# Side-chain replacements in a minibinder against a Mycobacteriales lipase

The target is a lipase from Mycobacteriales, and the sequence used here may cover only one domain of it.

Target sequence: MVGTCLAAPSAFADDAAGAPGDVVEVAPLPSALWIPGAADAQRITYWSIGPDGDPALSTGAMYVPPGEAPDGGWPVVAWAHGTSGLADHCAPSLVGPGLPERDYPYLGRWLEQGYAIVSTDYVGLGTPGVMPYLDGKVEAHSVVDSVKAARAVDESLSNKWVVVGQSQGGGAAVITGRYATEYGGKSLDYRGAVGTGVPANIELALLPLGPGVPPTAIPAGLTSYLFYILAGLRSAHPEIGLDAYLTPLGAQYVDAAEQLCVHEMHEAAEGVIVGDLFSKPLNEIPNFYPLLVDYMGVPTSGYDRPLFIGQGLTDIDVPAPSAFSLVAALTANGEPVTFKTYPTDHSGTLIESQADTIPFVRDLFAG

Starting binder sequence: MSSYVKSLRLRKDQFVEDKELFKEIYENNPDDNDFDDEEYAFMIDEWEEFLDYLEEQEEEYLERQRRR

Co-folded model of the target and the binder:
């Protein structure tokens, strides 16, 4: 039995936990999942931080452009993806991006700039537990620690990095901007953040929910995201006893959200009547609004590097005034925000904004 | 007042306050913006339409309560 005591019961999994960014596994990324134009790509498993502050595993992928790395290494673009679902088989490092026709050309354009790309699946997506959907600090840890992990795997990567993201990932990118210097420490050189389709001020949309809300209170396409939020919140904050506020039907949809990728969840949620999902008003949860702000609120102060926020004027997934309100608060606080709008929807804003974010990111790396 | 109406009014009040703050910022610093007057007007119109939507949700709820 010498050298094979790994069969011992692992009743204390946390005893084996690594520090944030510690690499657990590196595997080849299947060629079908490569960003077009990548010269090399790998799947990584790494330690990060979960919603209770304890160590948690995450996965992701890293992509290297062709050619020789510049002096100091490839500058790094961390990619924060939008909603793909909460089931483990929805993880982009396993199944590709949710919108490959949009995301692959978009990410390919970052590779063309001579940047390496590091993507996270976020803690809980493809790893144990239910991803705490829209938990901004968990998402920020997942992003920062993915950069630490990627640099441990490939020494050609620079410590200079930015984060870019869309939708869920737009919020993750902006919130990462608030915490990146703290979470990254002295080993990383965080330069700035880009967010599009940012789900700002969403916590106030949850407060009115309860029995008897009008059938038109939430568009059908948004009820899937409601269920993902409720599932993530239930996972991260079991103490609120969320199930007591749900009808049996509401509980069925929240449970389904833990098992379905986003396209399947949209189909399953067709025709749902929001007022039938709740047995008690959500705002009767003790201290619910402060809890939601802490969980999913986008900070309006404390940014030490430039931010770019892009908003589609016809975006119905994230109503444009939600972003306007965030930007008003950031600007009033003197935060380093650049804000631009685009004549397109939630999905199209990612593509349309890149003509502006390419020079923005170039300047971030030059300074 | 029902918890629905209270919560919806809290949401509306936040967006009203932020709209007025955004207008003050834009109008006091017209040369510091990344968007022109036409884009600004459209953004304010979108904001107003969203506020109208929230008012309509409150009125629909109250109408349904009267019919019960």
């Amino acid at each position: 039995m010498v050298g094979t005591c790994l069969a011992a019961p692992s009743a204390f999994a946390d005893d084996a936990a690594g520090a944030p960014g510690d690499v657990v596994e590196v595997a080849p990324l299947p060629s079908a999942l490569w960003i077009p134009g990548a010269a090399d790509a790998q799947r990584i498993t790494y330690w990060s931080i979960g919603p209770d502050g304890d160590p948690a595993l995450s996965t992701g992928a890293m992509y290297v452009p062709p050619g020789e790395a510049p002096d100091g290494g490839w500058p790094v673009v961390a990619w924060a993806h939008g909603t793909s679902g909460l089931a483990d088989h929805c993880a982009p490092s396993l199944v590709g991006p949710g919108l490959p026709e949009r995301d692959y050309p978009y990410l390919g354009r970052w590779l063309e700039q001579g940047y390496a790309i590091v993507s996270t699946d976020y803690v809980g997506l493809g790893t144990p537990g239910v991803m705490p959907y829209l938990d901004g600090k968990v998402e920020a840890h997942s992003v920062v620690d993915s950069v630490k992990a990627a640099r441990a795997v490939d020494e050609s990567l620079s410590n200079k990095w930015v984060v870019v993201g869309q939708s869920q990932g737009g919020g993750a990118a902006v919130i990462t901007g608030r915490y990146a210097t703290e979470y990254g420490g002295k080993s990383l050189d965080y330069r700035g953040a880009v967010g599009t389709g940012v789900p700002a001020n969403i916590e106030l949309a949850l407060l009115p929910l309860g029995p008897g809300v009008p059938p038109t209170a939430i568009p059908a396409g948004l009820t899937s995201y409601l269920f993902y939020i409720l599932a993530g919140l239930r996972s991260a904050h079991p103490e609120i006893g969320l199930d007591a506020y749900l009808t049996p039907l509401g509980a069925q949809y929240v449970d389904a959200a833990e098992q379905l990728c986003v396209h399947e969840m949209h189909e399953a949620a067709e025709g749902v009547i929001v007022g039938d999902l709740f047995s008690k008003p959500l705002n009767e949860i003790p201290n619910f609004y402060p809890l939601l702000v802490d969980y999913m609120g986008v900070p309006t102060s404390g940014y030490d590097r430039p931010l770019f926020i892009g908003q589609g004027l016809t975006d119905i997934d994230v109503p444009a005034p939600s972003a306007f309100s965030l930007v008003a608060a950031l600007t009033a606080n003197g935060e380093p925000v650049t804000f631009k709008t685009y004549p397109t929807d939630h999905s199209g804003t990612l593509i349309e904004s890149q003509a502006d974010t390419i020079p923005f990111v170039r300047d971030l790396f030059a300074g | 007042m029902s918890s629905y109406v209270k919560s919806l009014r809290l949401r509306k009040d936040q967006f009203v306050e932020d709209k007025e703050l955004f207008k003050e910022i834009y109008e006091n610093n017209p040369d510091d913006n990344d968007f022109d007057d036409e884009e600004y007007a459209f953004m304010i119109d979108e904001w107003e339409e969203f506020l109208d939507y929230l008012e309509e949700q409150e009125e629909e709820y109250l109408e349904r309560q009267r019919r019960r």

The site on the lipase includes helical residues L204, A205 and L207, loop residues P208 and G212 to P219, a helical face from P321 to A332, and strand residues F339 to T341. The binder has 68 residues and meets this surface with two helices and the loop between them. Below, residues numbered above 200 belong to the target and all others to the binder.

All structures and effects on binding described here come from computation, not from experiment. Each step modifies the running best and is compared with it.

## Hydrophobic contacts along both helices

The first step replaces F with L at position 50, and the modelled interface deteriorates sharply. In the starting design, F50 of the second helix rests against target P319 and P321. The variant cannot be placed reliably on the target, so its contacts are unknown. Aromatic rings stack well against proline, and the smaller leucine probably cannot cover the same surface. The starting design remains the running best.

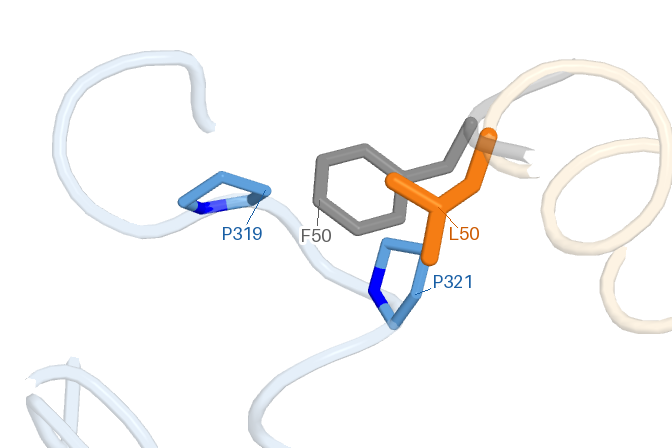
F to L at position 50 beside target P319 and P321, with the variant overlaid on the earlier pose, the old side chain gray, the new one orange and target residues blue. These views use one predicted model apiece and draw its polar contacts as dashes; the text counts only contacts that most of the models share.

Four replacements come next: L to H at position 21, I to Y at 25, Q to N at 57 and R to Y at 64. Together they are computed to be unfavorable and are dropped. In the first helix, H21 gives up the leucine's contacts with target A328 and A332, and Y25 keeps T331 but leaves both alanines. In the second, N57 gains a hydrogen bond to T216, and Y64 lies along G212 to P215, which the arginine hardly reached. Uncovering the alanines may outweigh these gains, but the individual effects cannot be separated.

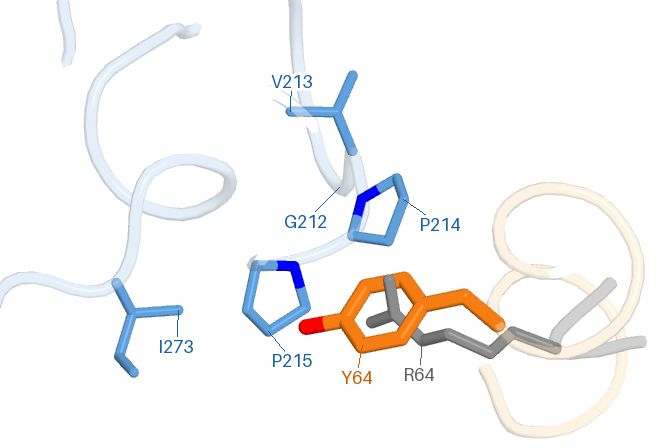
R to Y at position 64, with target G212, V213, P214 and P215.

With F to Q at position 22, the modelled interaction gets much weaker, and the variant is discarded. Glutamine still reaches target A328, as phenylalanine did, but binder L21 and I25 lose that residue and D34 loses K340. The ring may therefore organize the neighboring side chains in a way that a flexible polar residue cannot.

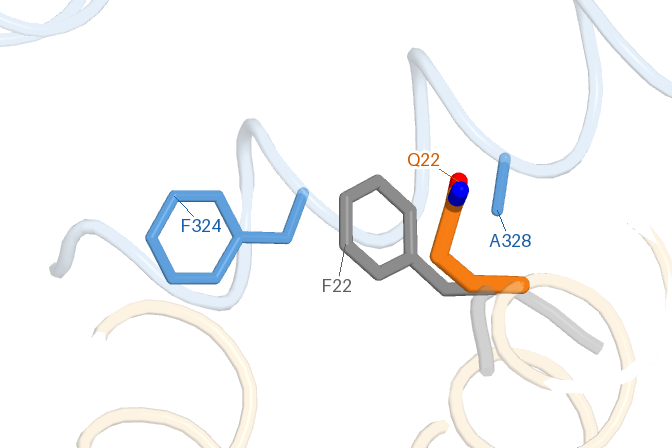
F to Q at position 22, with target F324 and A328.

## The start of the first helix

S to P at position 7 is expected to hurt severely and is not kept. The serine contacts target L207 and P208 and hydrogen-bonds to N283, whereas the proline variant has no dependable binding geometry. Proline lacks the backbone NH needed for helical hydrogen bonding, so a distorted first helix is a plausible cause.

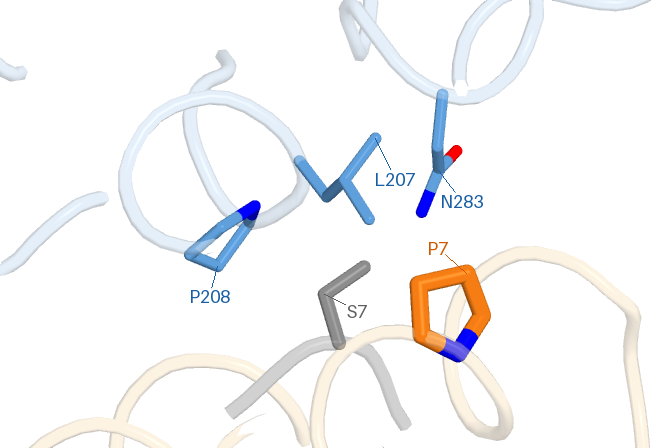
S to P at position 7, with target L207, P208 and N283.

The modelled interface improves with Y to F at position 4, and this variant becomes the running best. Both rings contact target P208, V213 and P214, so the contacts alone do not explain the gain. These partners are nonpolar, and removing the hydroxyl may avoid the cost of taking a polar group out of water.

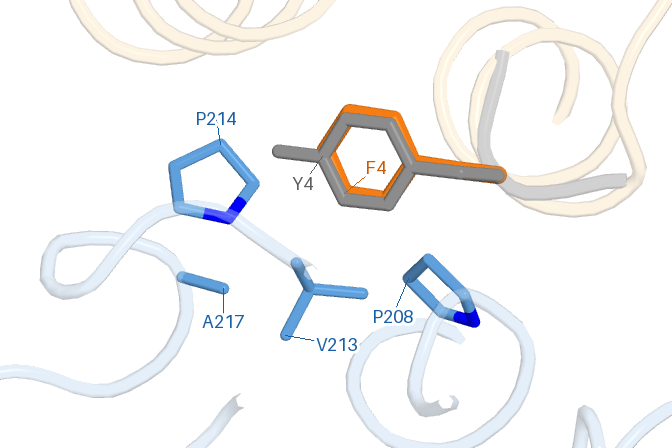
Y to F at position 4, with target P208, V213, P214 and A217.

## Around P321, F324 and S325

E to D at position 46 leaves the modelled interaction essentially unchanged and is not adopted. The glutamate only grazes target L313, P321 and F324, while the shorter aspartate settles against P321. Neither acid has a charged partner among these residues, which may explain the indifference.

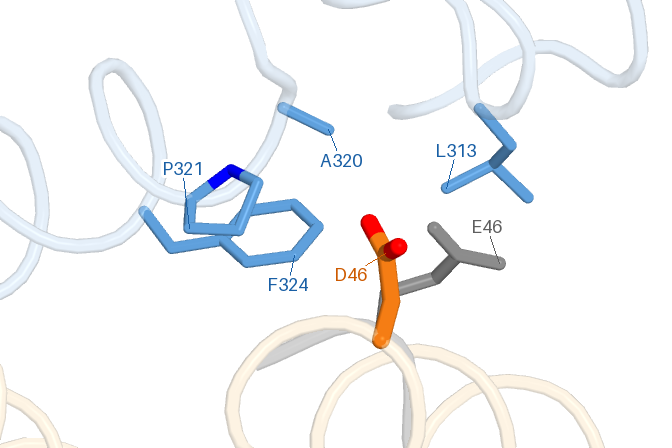
E to D at position 46, with target L313, P321 and F324.

Q to H at position 14 is computed to be favorable and joins F4 in the running best. In the preceding model, the glutamine simply lies against target L204. Histidine keeps that contact and hydrogen-bonds to N201 and S325, while binder L10 picks up Y289. A rigid ring that can both donate and accept hydrogen bonds appears well suited to bridging these polar residues.

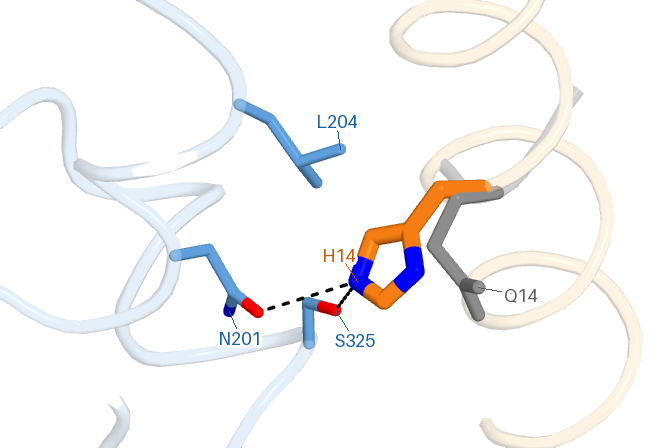
Q to H at position 14, with target N201, L204 and S325.

One helical turn along, D to L at position 18 makes the modelled interaction far weaker and is rejected. Leucine still touches target S325 but cannot form the aspartate's hydrogen bond to it. Binder H14 also loses its bond to S325, F15 loses S322 and L10 loses Y289. The aspartate may thus hold this stretch of helix in position against the serine.

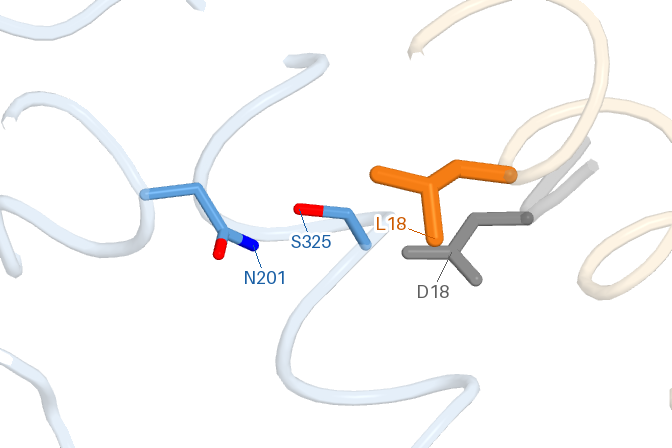
D to L at position 18, with target N201 and S325.

## The margins of the site

M to I at position 43 is computed to be neutral, so methionine stays. Its long side chain spans target F324, F339 and T341, whereas isoleucine reaches only F324. The contacts with the strand apparently contribute little from this position.

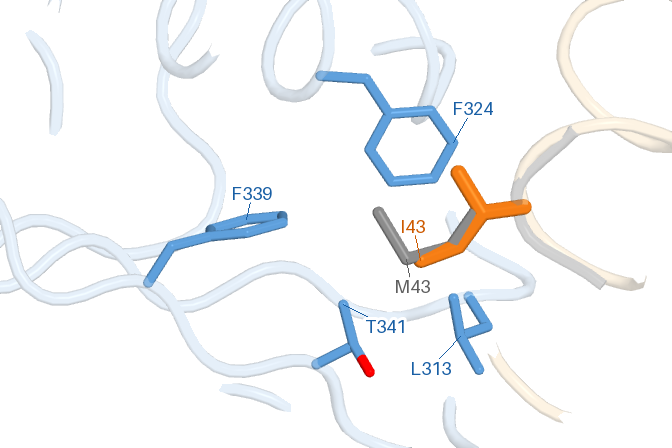
M to I at position 43, with target F324, F339 and T341.

At the far end of the second helix, E to V at position 60 has little effect on the modelled interface and is not carried forward. Valine retains the glutamate's contact with target P214 but not its hydrogen bond to T216. That bond may be worth little because water can satisfy both partners.

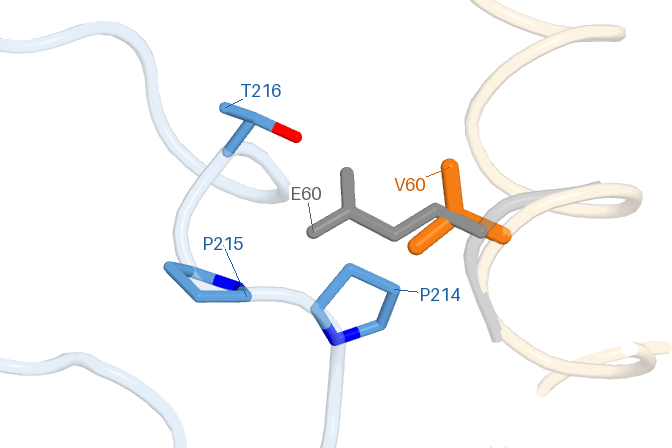
E to V at position 60, with target P214, P215 and T216.

R to F at position 11 is expected neither to help nor to hurt, and arginine is retained. Both side chains lie against target L204 and A205, suggesting that the hydrocarbon part of arginine serves as well as a ring. Elsewhere, binder H14 loses its bond to S325 while D34 gains a salt bridge with K340, among other shifts that may offset one another.

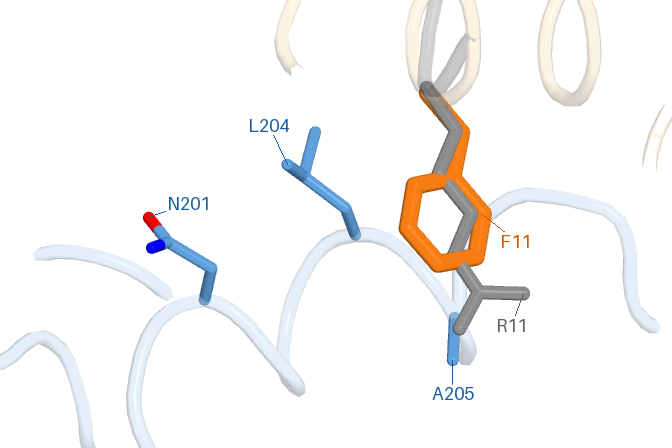
R to F at position 11, with target N201, L204 and A205.

## The helical face from P321 to A332

The next step combines D to Q at position 18, L to S at 21, F to L at 42 and W to F at 47. The modelled interface deteriorates greatly, and none is kept. Q18 touches target S325 without hydrogen-bonding to it, and binder H14 loses its bonds to N201 and S325. S21 largely withdraws from A328 and A332, as does L42 from L313. F47 keeps P321 and F324 but lacks the tryptophan's reach to S325. The weakened polar network resembles that seen with L18, although no single replacement can be blamed.

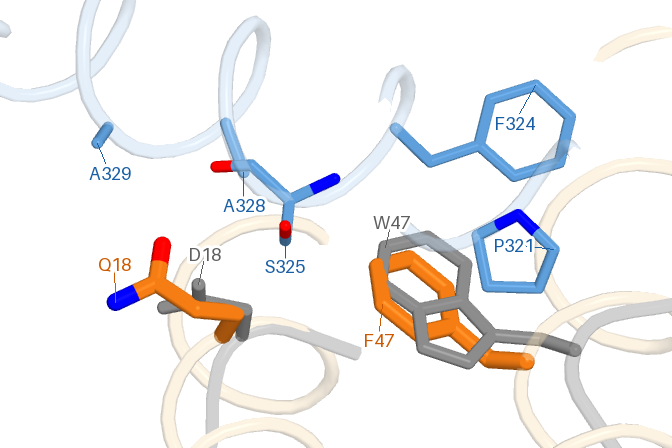
W to F at position 47 and D to Q at position 18, with target P321, F324, S325 and A328.

F to Y at position 22 is computed to be strongly unfavorable and is discarded. Phenylalanine sits against target A328, but the tyrosine variant yields no trustworthy complex from which to read contacts. Glutamine also fares badly here, so the position probably tolerates polar groups poorly, even on an aromatic ring.

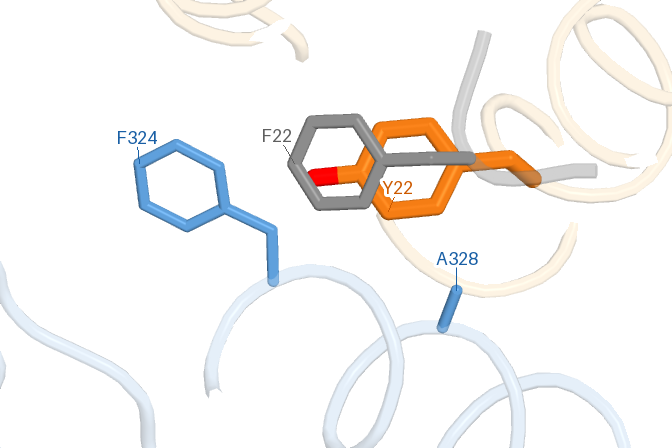
F to Y at position 22 near target F324 and A328, with the variant overlaid on the earlier pose.

## The first helix near L204 to P208

With F to M at position 4, the modelled interaction stays about the same, and phenylalanine remains. Methionine keeps target P208 but trades V213 and P214 for G210 and P281. Binder S3 gains hydrogen bonds to N283 and L8 gains P208, while S7 loses a bond to the L207 backbone. Nonpolar character seems to matter more here than a ring.

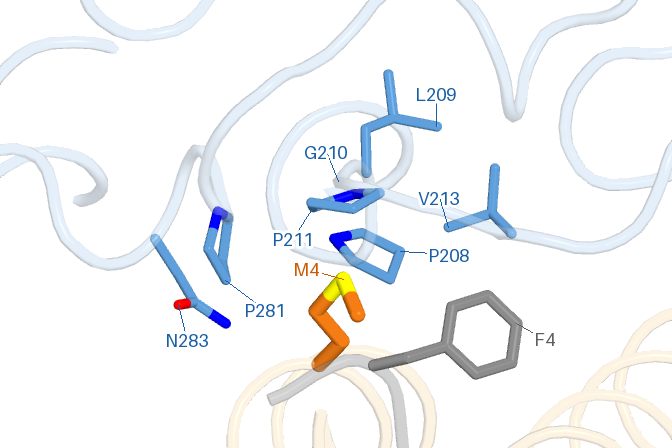
F to M at position 4, with target P208, G210, V213 and P281.

Another step brings K to R at position 6, S to G at 7, N to L at 33 and F to E at 42. The modelled interaction gets stronger, and all four enter the running best. R6 and L33 only brush target N283 and T331, respectively, where their predecessors had no consistent partner. G7 gives up the serine's hydrogen bonds to N283 and the L207 backbone, and E42 retains little of the ring's contact with L313.

These contacts do not explain the gain, but nearby ones also shift. The binder's S3 backbone bonds to N283, L8 meets P208, and L10 moves from Y289 to L207. Glycine might let the helix sit closer, though no variant tests it alone.

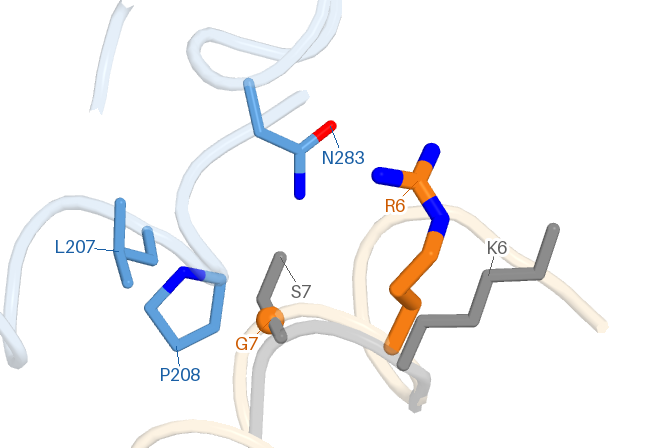
S to G at position 7 and K to R at position 6, with target L207, P208 and N283.

F to I at position 15 is expected to hurt and is not retained. The ring covers target P321, S322 and S325, whereas isoleucine makes no lasting contact with the target. Binder H14 also loses its hydrogen bonds to N201 and S325, suggesting that the ring both fills space and supports its neighbor.

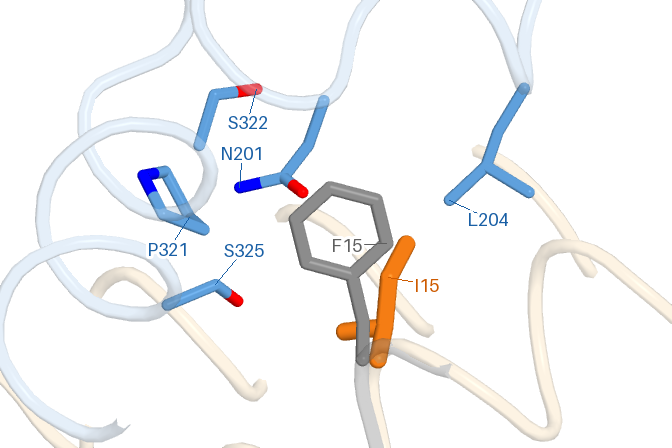
F to I at position 15, with target N201, P321, S322 and S325.

L to F at position 10 leaves the modelled interface much as it was, so leucine stays. The ring adds target L204 and Y289 to the existing L207 contact, but the binder's S3 backbone loses its bond to N283. The extra bulk may gain in one place what it costs in another.

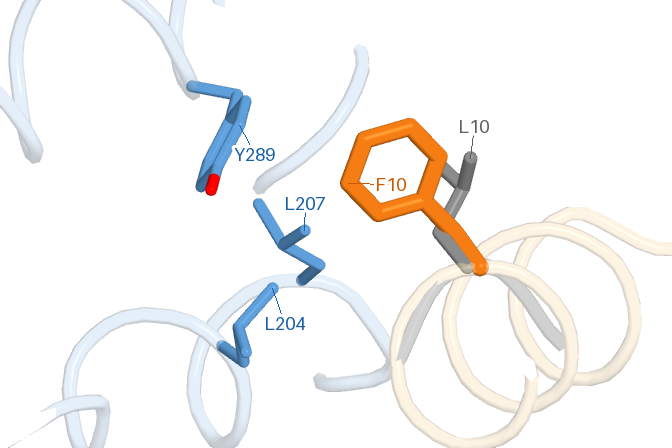
L to F at position 10, with target L204, L207 and Y289.

## The resulting complex

The best design overall carries F4, R6, G7, H14, L33 and E42. Its modelled interface is confidently predicted and greatly improved over the starting one.

Final binder sequence: MSSFVRGLRLRKDHFVEDKELFKEIYENNPDDLDFDDEEYAEMIDEWEEFLDYLEEQEEEYLERQRRR

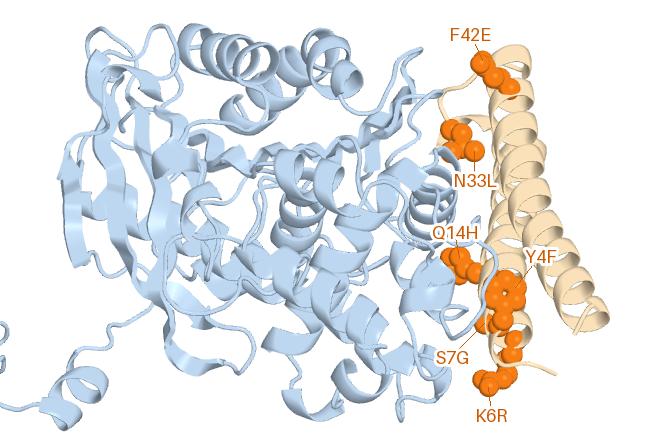
The whole final complex, with the target pale blue, the binder pale orange and side chains that differ from the start as orange spheres.

## What the target wants from a binder

The predictions favor a largely nonpolar interface with a small polar network. Phenylalanine is preferred at binder position 15 over target P321 to S325, at 22 against A328, and at 50 against P319 and P321. Position 4 suits a nonpolar side chain, F or M, beside P208. H14 and D18 provide the hydrogen bonds to N201 and S325. L21, I25 and W47 also appear worth keeping, although they are changed only in combinations.

Positions 10, 11, 43, 46 and 60 tolerate the alternatives tried, without predicted benefit. Glycine at 7 is favored as part of a set with R6, L33 and E42. The models argue against proline at 7, polar groups at 22, smaller aliphatic side chains at 15 or 50, and replacements at 18 that give up the hydrogen bond to S325.